Engineer: This site on a PPOX class F420-dependent oxidoreductase from Actinomycetota mixes arginines and acidic residues with few hydrophobic ones, so an antibody Fv must find close packing among competing charges.

The target is: MTTLSDEQAQLFLGKNFGTVATVRSDGSPHLTVLWLDWDGQNVVLNTAYGRAKPRHLQRDPRVTVTVFPPEDPYRYVSVSGTAELIDEGAAEHIHKLGKKYRGWDEYPLEPGERRVIIKVHAERIDAHGFSR

The starting Fv, numbered sequentially along each chain, is: VH: DVQLQESGPSLVKPSQTLSLTCSVTGDSISYGFWSWIRKFPGNRLEYMGYVYVDGTTEYNPSLKSRISITRDTSKNQYYLDLNSVTTEDTATYYCANNNLKYWGQGTLVTVSA VL: DIVLTQSPATLSVTPGNSVSLSCRASQSITFHLHWYQQKSHESPRLLIKYATTRLSGIPSRFSGSGSGTDFTLSINSVETEDFGMYFCQQSYRGPLTFGGGTKLEIK

Modelled complex:
């Protein structure tokens, strides 16, 4: 099982922003910036229906996530694999992330907004700038 | 509780357009992916395509010149149009929600002269 | 298109015995494999998503395993309500495809 070390996982648990690549219908990459999480086994992301990431991942689940701390960008982790889309618990999860990143008691969902979790199942990890 | 119900003709003549309606209750079609699947005699299932909340569609390439999936969010309905049908399009047609968790009851459409 | 091959086509079993149903993909689909049950005159019912995740309300006697190209649906101690058709389906690459099905019938 491909997984992060504790040191690498701290980049996802911290308040760092990630860059996520998904695959468009023409095969070209689509990069977006988002909040990150780590559940002890997988990188976990959150988005909403109506946006591009669910559309891309429904067609082609390949995903790559890269993160670095702003104070030391040469120390970074890139996780590549495929995504599992999870509806259950997605609203609770974005509340967790909103508290983590913004200190909000409750994420300000728009009327009718439907959240979705992107769980990344790692197949490859590229990490740089970490001691052994 | 999400419910989906197919409606439309049970008999269509060859070369005509097969048109079906999926009526959805218990959830809004303004979120997620809304699909059509068909089951041929002999128990073969074929995924036909979906329409997404932003109006974009994805069709099985085997059908792409003949298929159209559209929606009317004000009626909470989405539609299948399959052009130029032949007897090989005889099947039970299902509508299904996001992730294919909830399915309609299915409607048998026979294509016969 | 990714072809899913299910075997056996028909599986006869006495209630109380355990069975395994096979689904093999023509290329790796990692864990993007889902299992459905369809009884006579009913719509398909999703049992297992993403190879191993049982949906809420599905009896624990159903379990899924496998990754890559080889997947298995296991039914421990088959009950009479379990007889019917079983289909696998992949969501790794469009178009989504289904296997040809396995008929589980009483011996």

Analyst: All structures here are modelled, so every binding effect is a prediction rather than a measurement.

Engineer: Is light-chain Y92R expected to keep, gain or lose binding?

Analyst: Likely to keep it. Tyrosine grazes target P61 and T82, while arginine rests against T82 for no clear benefit. The starting design stays.

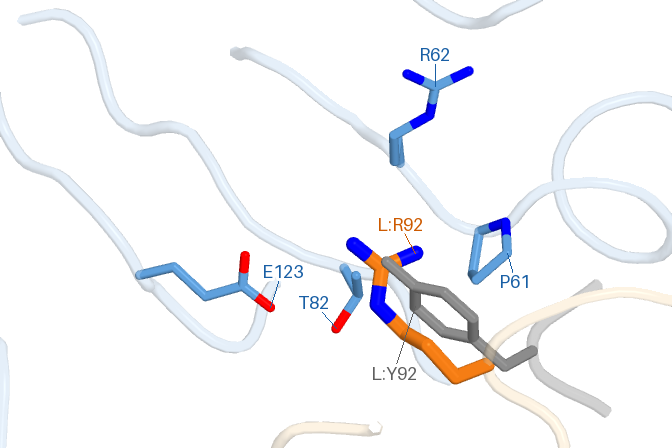
Light-chain Y92R near target P61, R62 and T82, with the old side chain gray, the new one orange and target residues blue. Each close-up shows one of several predicted models, with close polar atoms joined by dashes; a bond that most other predictions lack is treated as absent in the text.

Engineer: Is light-chain G94F predicted to improve or spoil binding?

Analyst: It is predicted to improve it. Glycine hardly reaches target R59, whereas phenylalanine lies against it, plausibly adding buried surface. This becomes the best design so far.

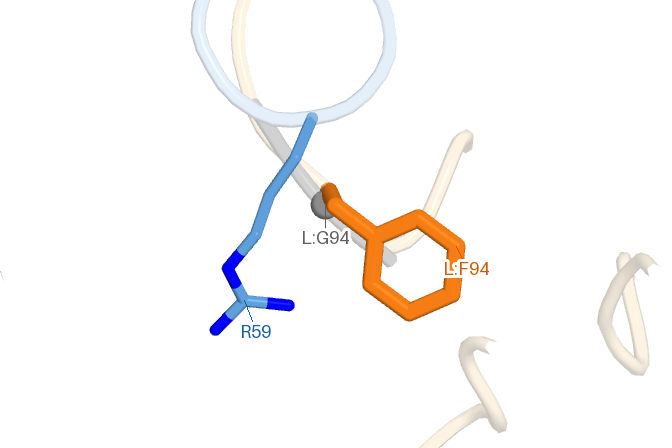
Light-chain G94F beside target R59.

Engineer: Is heavy-chain F33L+T56S expected to be a stronger binder?

Analyst: No, it is predicted to be far weaker. Beforehand, F33 contacts target P54, R55 and Q58, and T56 meets R55. The variant cannot be placed reliably, so its contacts are unknown.

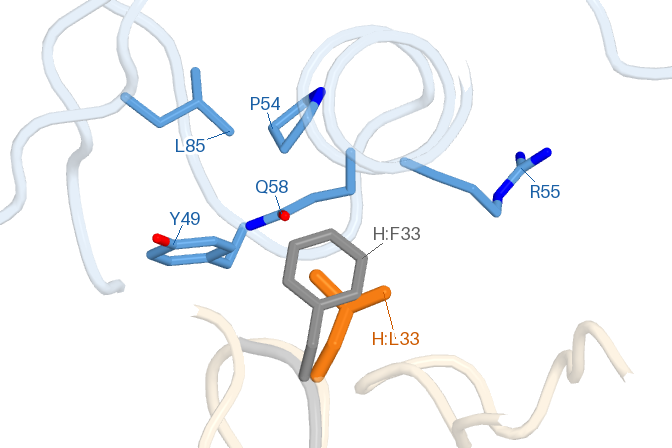
Heavy-chain F33L with target P54, R55 and Q58.

Engineer: Relative to the best design so far, would heavy-chain V53M be expected to raise or lower binding?

Analyst: Lower it, most likely. Valine touches target Y49, and methionine reaches G50 too. That doesn't explain the loss, though a long, flexible side chain may cost more to immobilize.

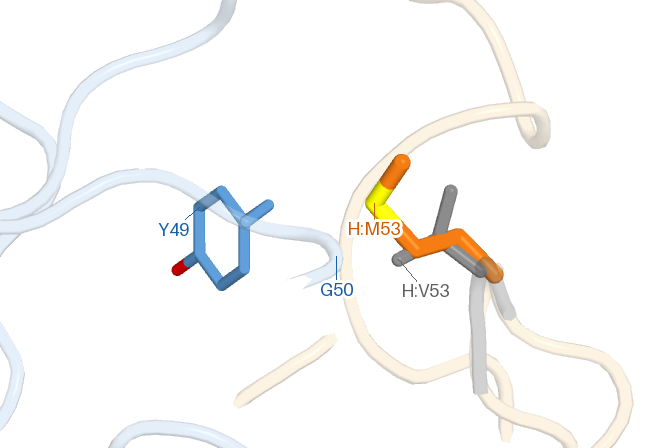
Heavy-chain V53M beside target Y49 and G50.

Engineer: Is light-chain H32T expected to keep, gain or lose binding?

Analyst: Likely to keep it. Threonine gives up histidine's close packing with target P61 and T82 and its hydrogen bond to T82. Light-chain neighbours may compensate: T30 bonds to target T82, Y92 meets target P61, and R93 pairs with target D60. Histidine stays.

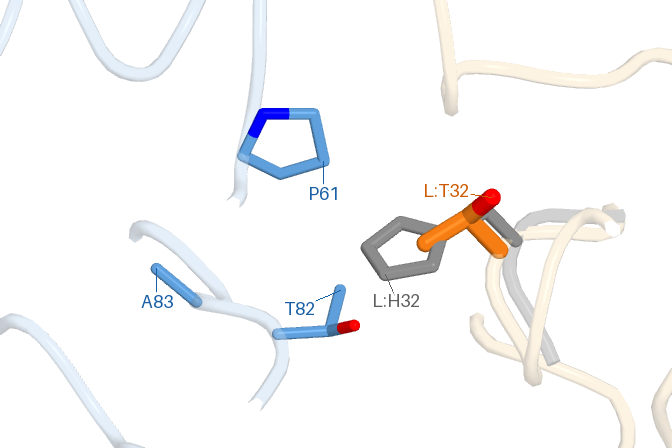
Light-chain H32T near target P61 and T82.

Engineer: Does heavy-chain Y50Q improve or spoil modelled binding?

Analyst: Neither, by prediction. Packing against target Q58 becomes a hydrogen bond to it, apparently an even trade. Tyrosine stays.

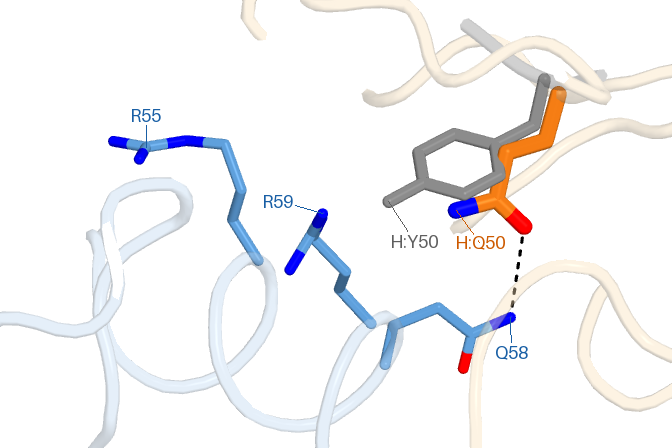
Heavy-chain Y50Q with target R55, Q58 and R59.

Engineer: Is heavy-chain F33Y expected to bind more strongly?

Analyst: No, predicted binding is far weaker. Tyrosine adds hydrogen bonds to the backbone of target P54 and R55, but its packing shifts from target P54 to Y49, and heavy-chain Y50 loses target Q58. Accommodating the hydroxyl may disturb a snug fit, despite contacts gained elsewhere.

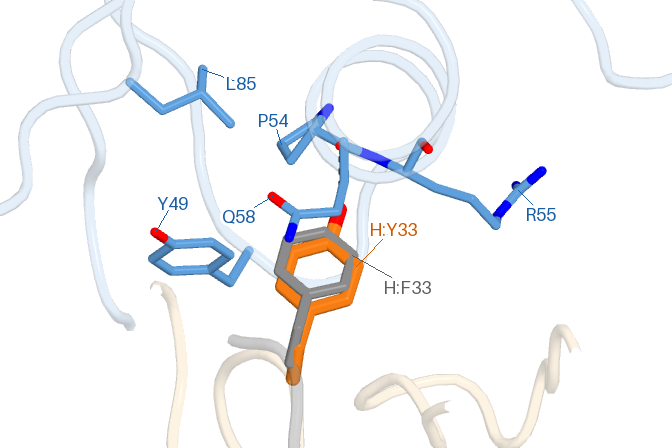
Heavy-chain F33Y among target Y49, P54, R55 and Q58.

Engineer: Would heavy-chain Y31S+T56S with light-chain Y92R be expected to keep, gain or lose binding?

Analyst: Likely to gain it. Heavy-chain S31 keeps target R114 but loses G112, and heavy-chain S56 only brushes target R55. Light-chain R92 meets target T82 and the like-charged R62. These contacts don't readily explain the gain, and no single substitution can be credited. All three carry forward.

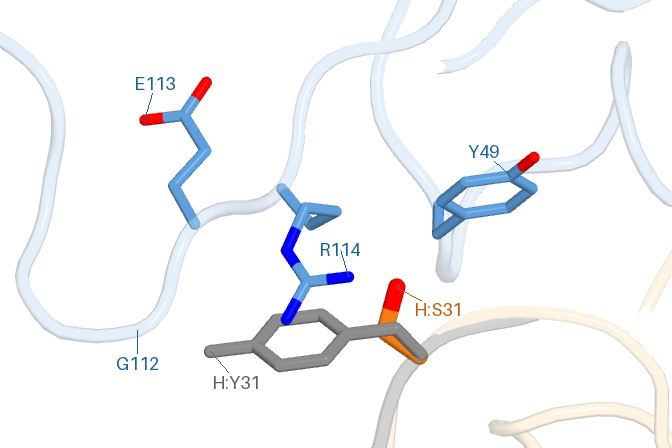
Heavy-chain Y31S near target G112 and R114.

Engineer: Does heavy-chain F33L+E58D tend to improve or spoil computed binding?

Analyst: It is predicted to spoil it badly. Leucine keeps target Q58 but loses Y49, P54 and R55. Aspartate's new salt bridge to target R59 doesn't rescue the pair.

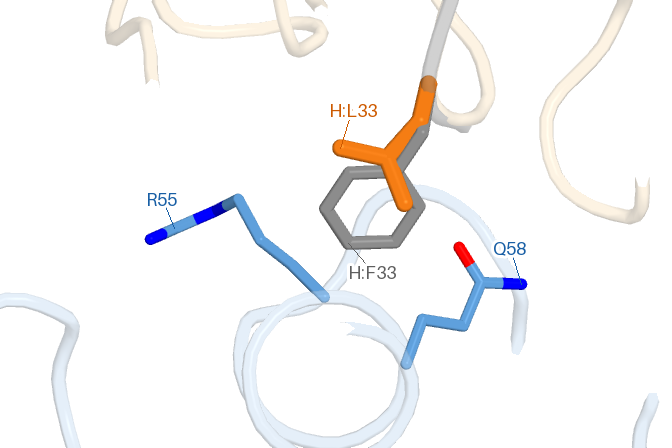
Heavy-chain F33L near target R55 and Q58, with the old binder laid onto the new pose.

Engineer: Is heavy-chain S56R predicted to be a stronger binder?

Analyst: No, it is expected to be weaker. Serine scarcely reaches target R55, while arginine presses against it, so repulsion between positive charges is a plausible cause. Heavy-chain Y52 also loses target P54.

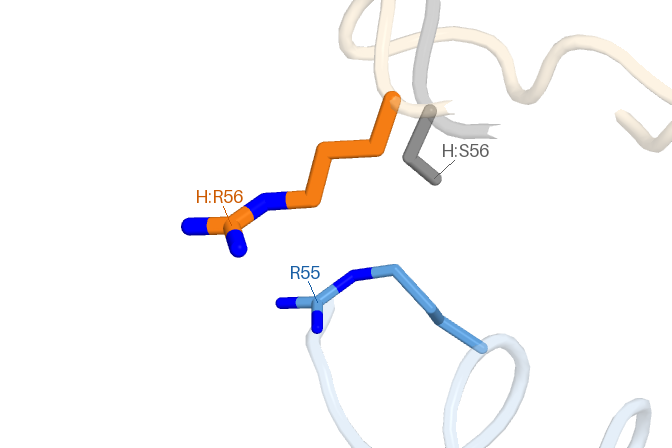
Heavy-chain S56R beside target R55.

Engineer: Is heavy-chain S31Y+E58D+N99H predicted to raise or lower binding?

Analyst: Neither, most likely. Tyrosine regains target G112, aspartate forms a salt bridge with target R59, and histidine meets target L85 and hydrogen-bonds to D87. Heavy-chain Y52 loses target P54. The added contacts bring no net gain, and none of the substitutions is kept.

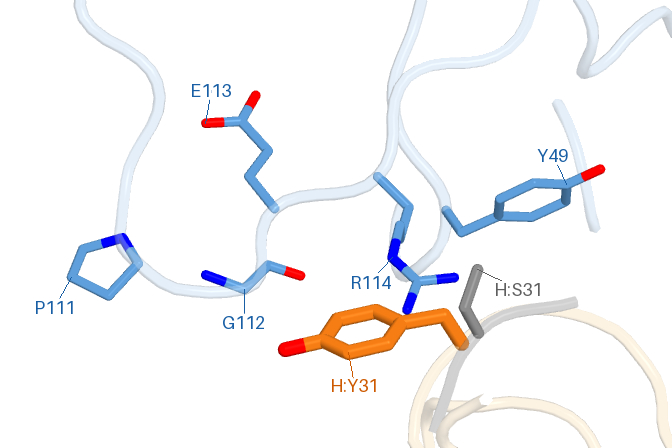
Heavy-chain S31Y with target Y49, G112 and R114.

Engineer: Is heavy-chain S31Y+F33L expected to keep, gain or lose binding?

Analyst: Likely to lose a great deal. Tyrosine adds contact with target G112, but leucine holds only target Q58, suggesting that the lost ring matters more.

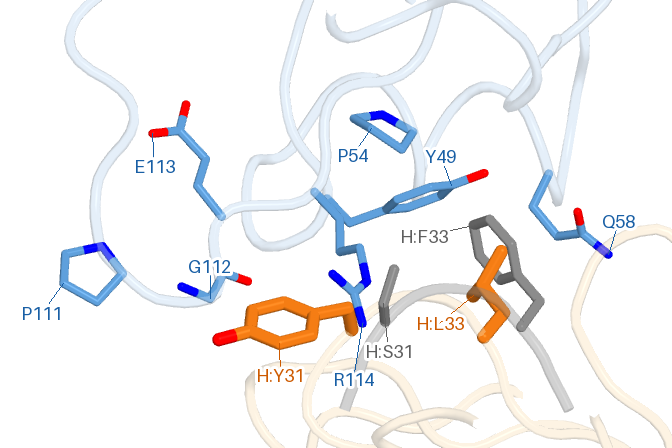
Heavy-chain S31Y+F33L with target Y49, P54, Q58, G112 and R114.

Engineer: Does heavy-chain F33Q+D54L with light-chain F31Y improve or spoil modelled binding?

Analyst: It is predicted to spoil it severely. This step removes the heavy-chain F33 ring and the acid paired with target R55, and alters the ring against target H121. No dependable binding arrangement emerges, so blame cannot be apportioned.

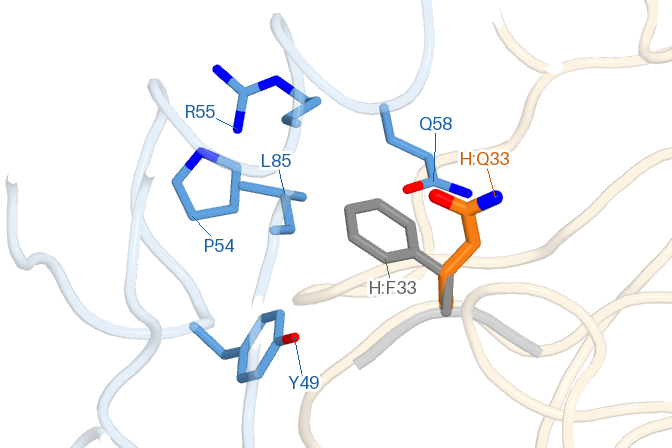
Heavy-chain F33Q near target P54, R55 and Q58, with the variant laid onto the earlier design's pose.

Engineer: Is heavy-chain N99H with light-chain L55I expected to be a stronger binder?

Analyst: Yes, it is predicted to be stronger. Where asparagine skims target L85, histidine settles against it and hydrogen-bonds to target Y49 and D87. Light-chain position 55 makes no lasting target contact either way. Histidine seems the likelier contributor, but it isn't isolated, and its earlier combination was neutral. Both carry forward.

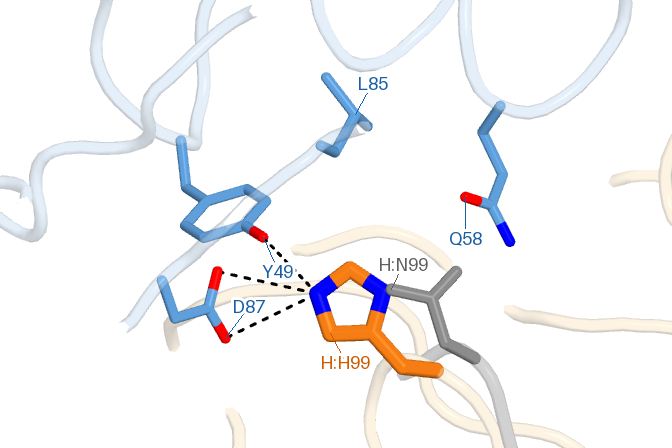
Heavy-chain N99H with target Y49, L85 and D87.

Engineer: Would heavy-chain S31Y+Y50H with light-chain R93K be expected to raise or lower binding?

Analyst: Lower it, most likely. Heavy-chain position 31 still meets target R114, and light-chain position 93 still lacks a steady partner. Heavy-chain H50 nearly loses target Q58, and heavy-chain H99 loses its bond to target Y49. Either loss might contribute.

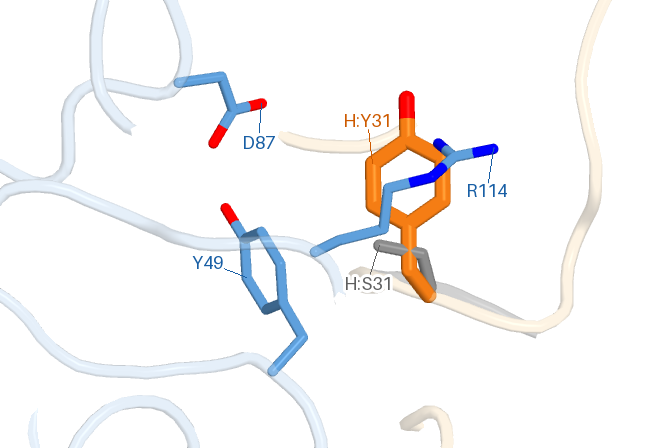
Heavy-chain S31Y near target Y49, D87 and R114.

Engineer: Is heavy-chain F33L with light-chain R93K predicted to keep, gain or lose binding?

Analyst: Likely to lose it, by a wide margin. Leucine again retains only target Q58, while lysine merely grazes target R59. Heavy-chain Y50 and Y52 also lose packing.

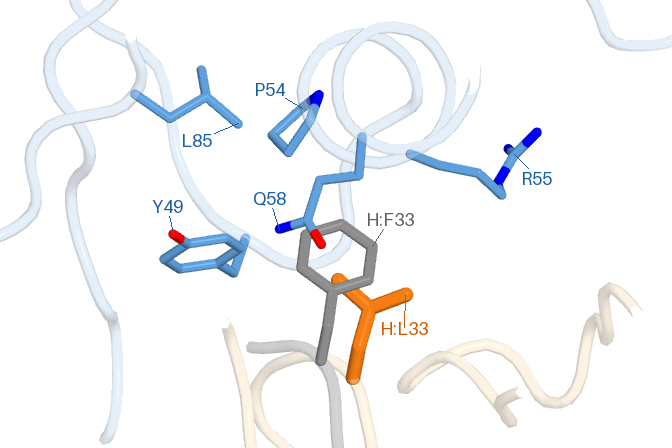
Heavy-chain F33L with target Y49, P54, R55 and Q58.

Engineer: Does heavy-chain F33L alone improve or spoil computed binding?

Analyst: It is predicted to spoil it badly. Leucine loses target Y49, P54 and R55, heavy-chain Y50 loses target Q58, and heavy-chain N98 and H99 lose their bonds to target D87. This substitution suffices for a large loss, suggesting that the flat ring also holds its neighbours in place.

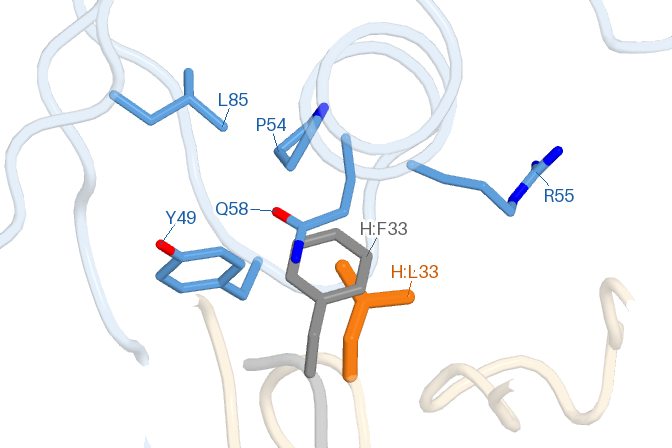
Heavy-chain F33L among target Y49, P54, R55, Q58 and L85.

Engineer: Which design is best overall?

Analyst: The one carrying heavy-chain Y31S+T56S+N99H and light-chain L55I+Y92R+G94F, which is predicted to bind far better than the start.

Its sequence is: VH: DVQLQESGPSLVKPSQTLSLTCSVTGDSISSGFWSWIRKFPGNRLEYMGYVYVDGSTEYNPSLKSRISITRDTSKNQYYLDLNSVTTEDTATYYCANNHLKYWGQGTLVTVSA VL: DIVLTQSPATLSVTPGNSVSLSCRASQSITFHLHWYQQKSHESPRLLIKYATTRISGIPSRFSGSGSGTDFTLSINSVETEDFGMYFCQQSRRFPLTFGGGTKLEIK

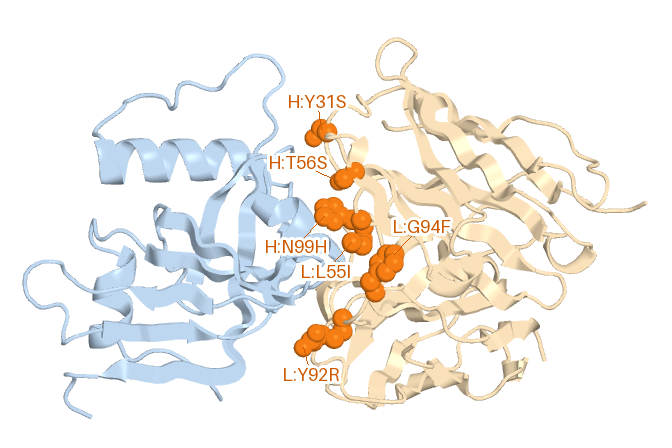
The final complex, with the target pale blue, the binder pale orange and side chains that differ from the start as orange spheres.

Engineer: What does this target want from a binder?

Analyst: Above all, the predictions favor phenylalanine at heavy-chain 33, against target Y49, P54, R55 and Q58. Heavy-chain Y50 and Y52 add aromatic packing, though glutamine can serve at 50. Acidic heavy-chain D27, D54 and E58 pair with target R114, R55 and R59 respectively, while polar heavy-chain N98 and H99 hydrogen-bond to target Y49 and D87.

They also favor phenylalanine over glycine at light-chain 94, although its contact with target R59 doesn't persist in the final model. Light-chain 32 and 92 tolerate the changes tried, and the serines at heavy-chain 31 and 56 are supported only in combination. On the heavy chain, the predictions argue against methionine at 53, arginine at 56 beside target R55, and replacing F33, even with tyrosine.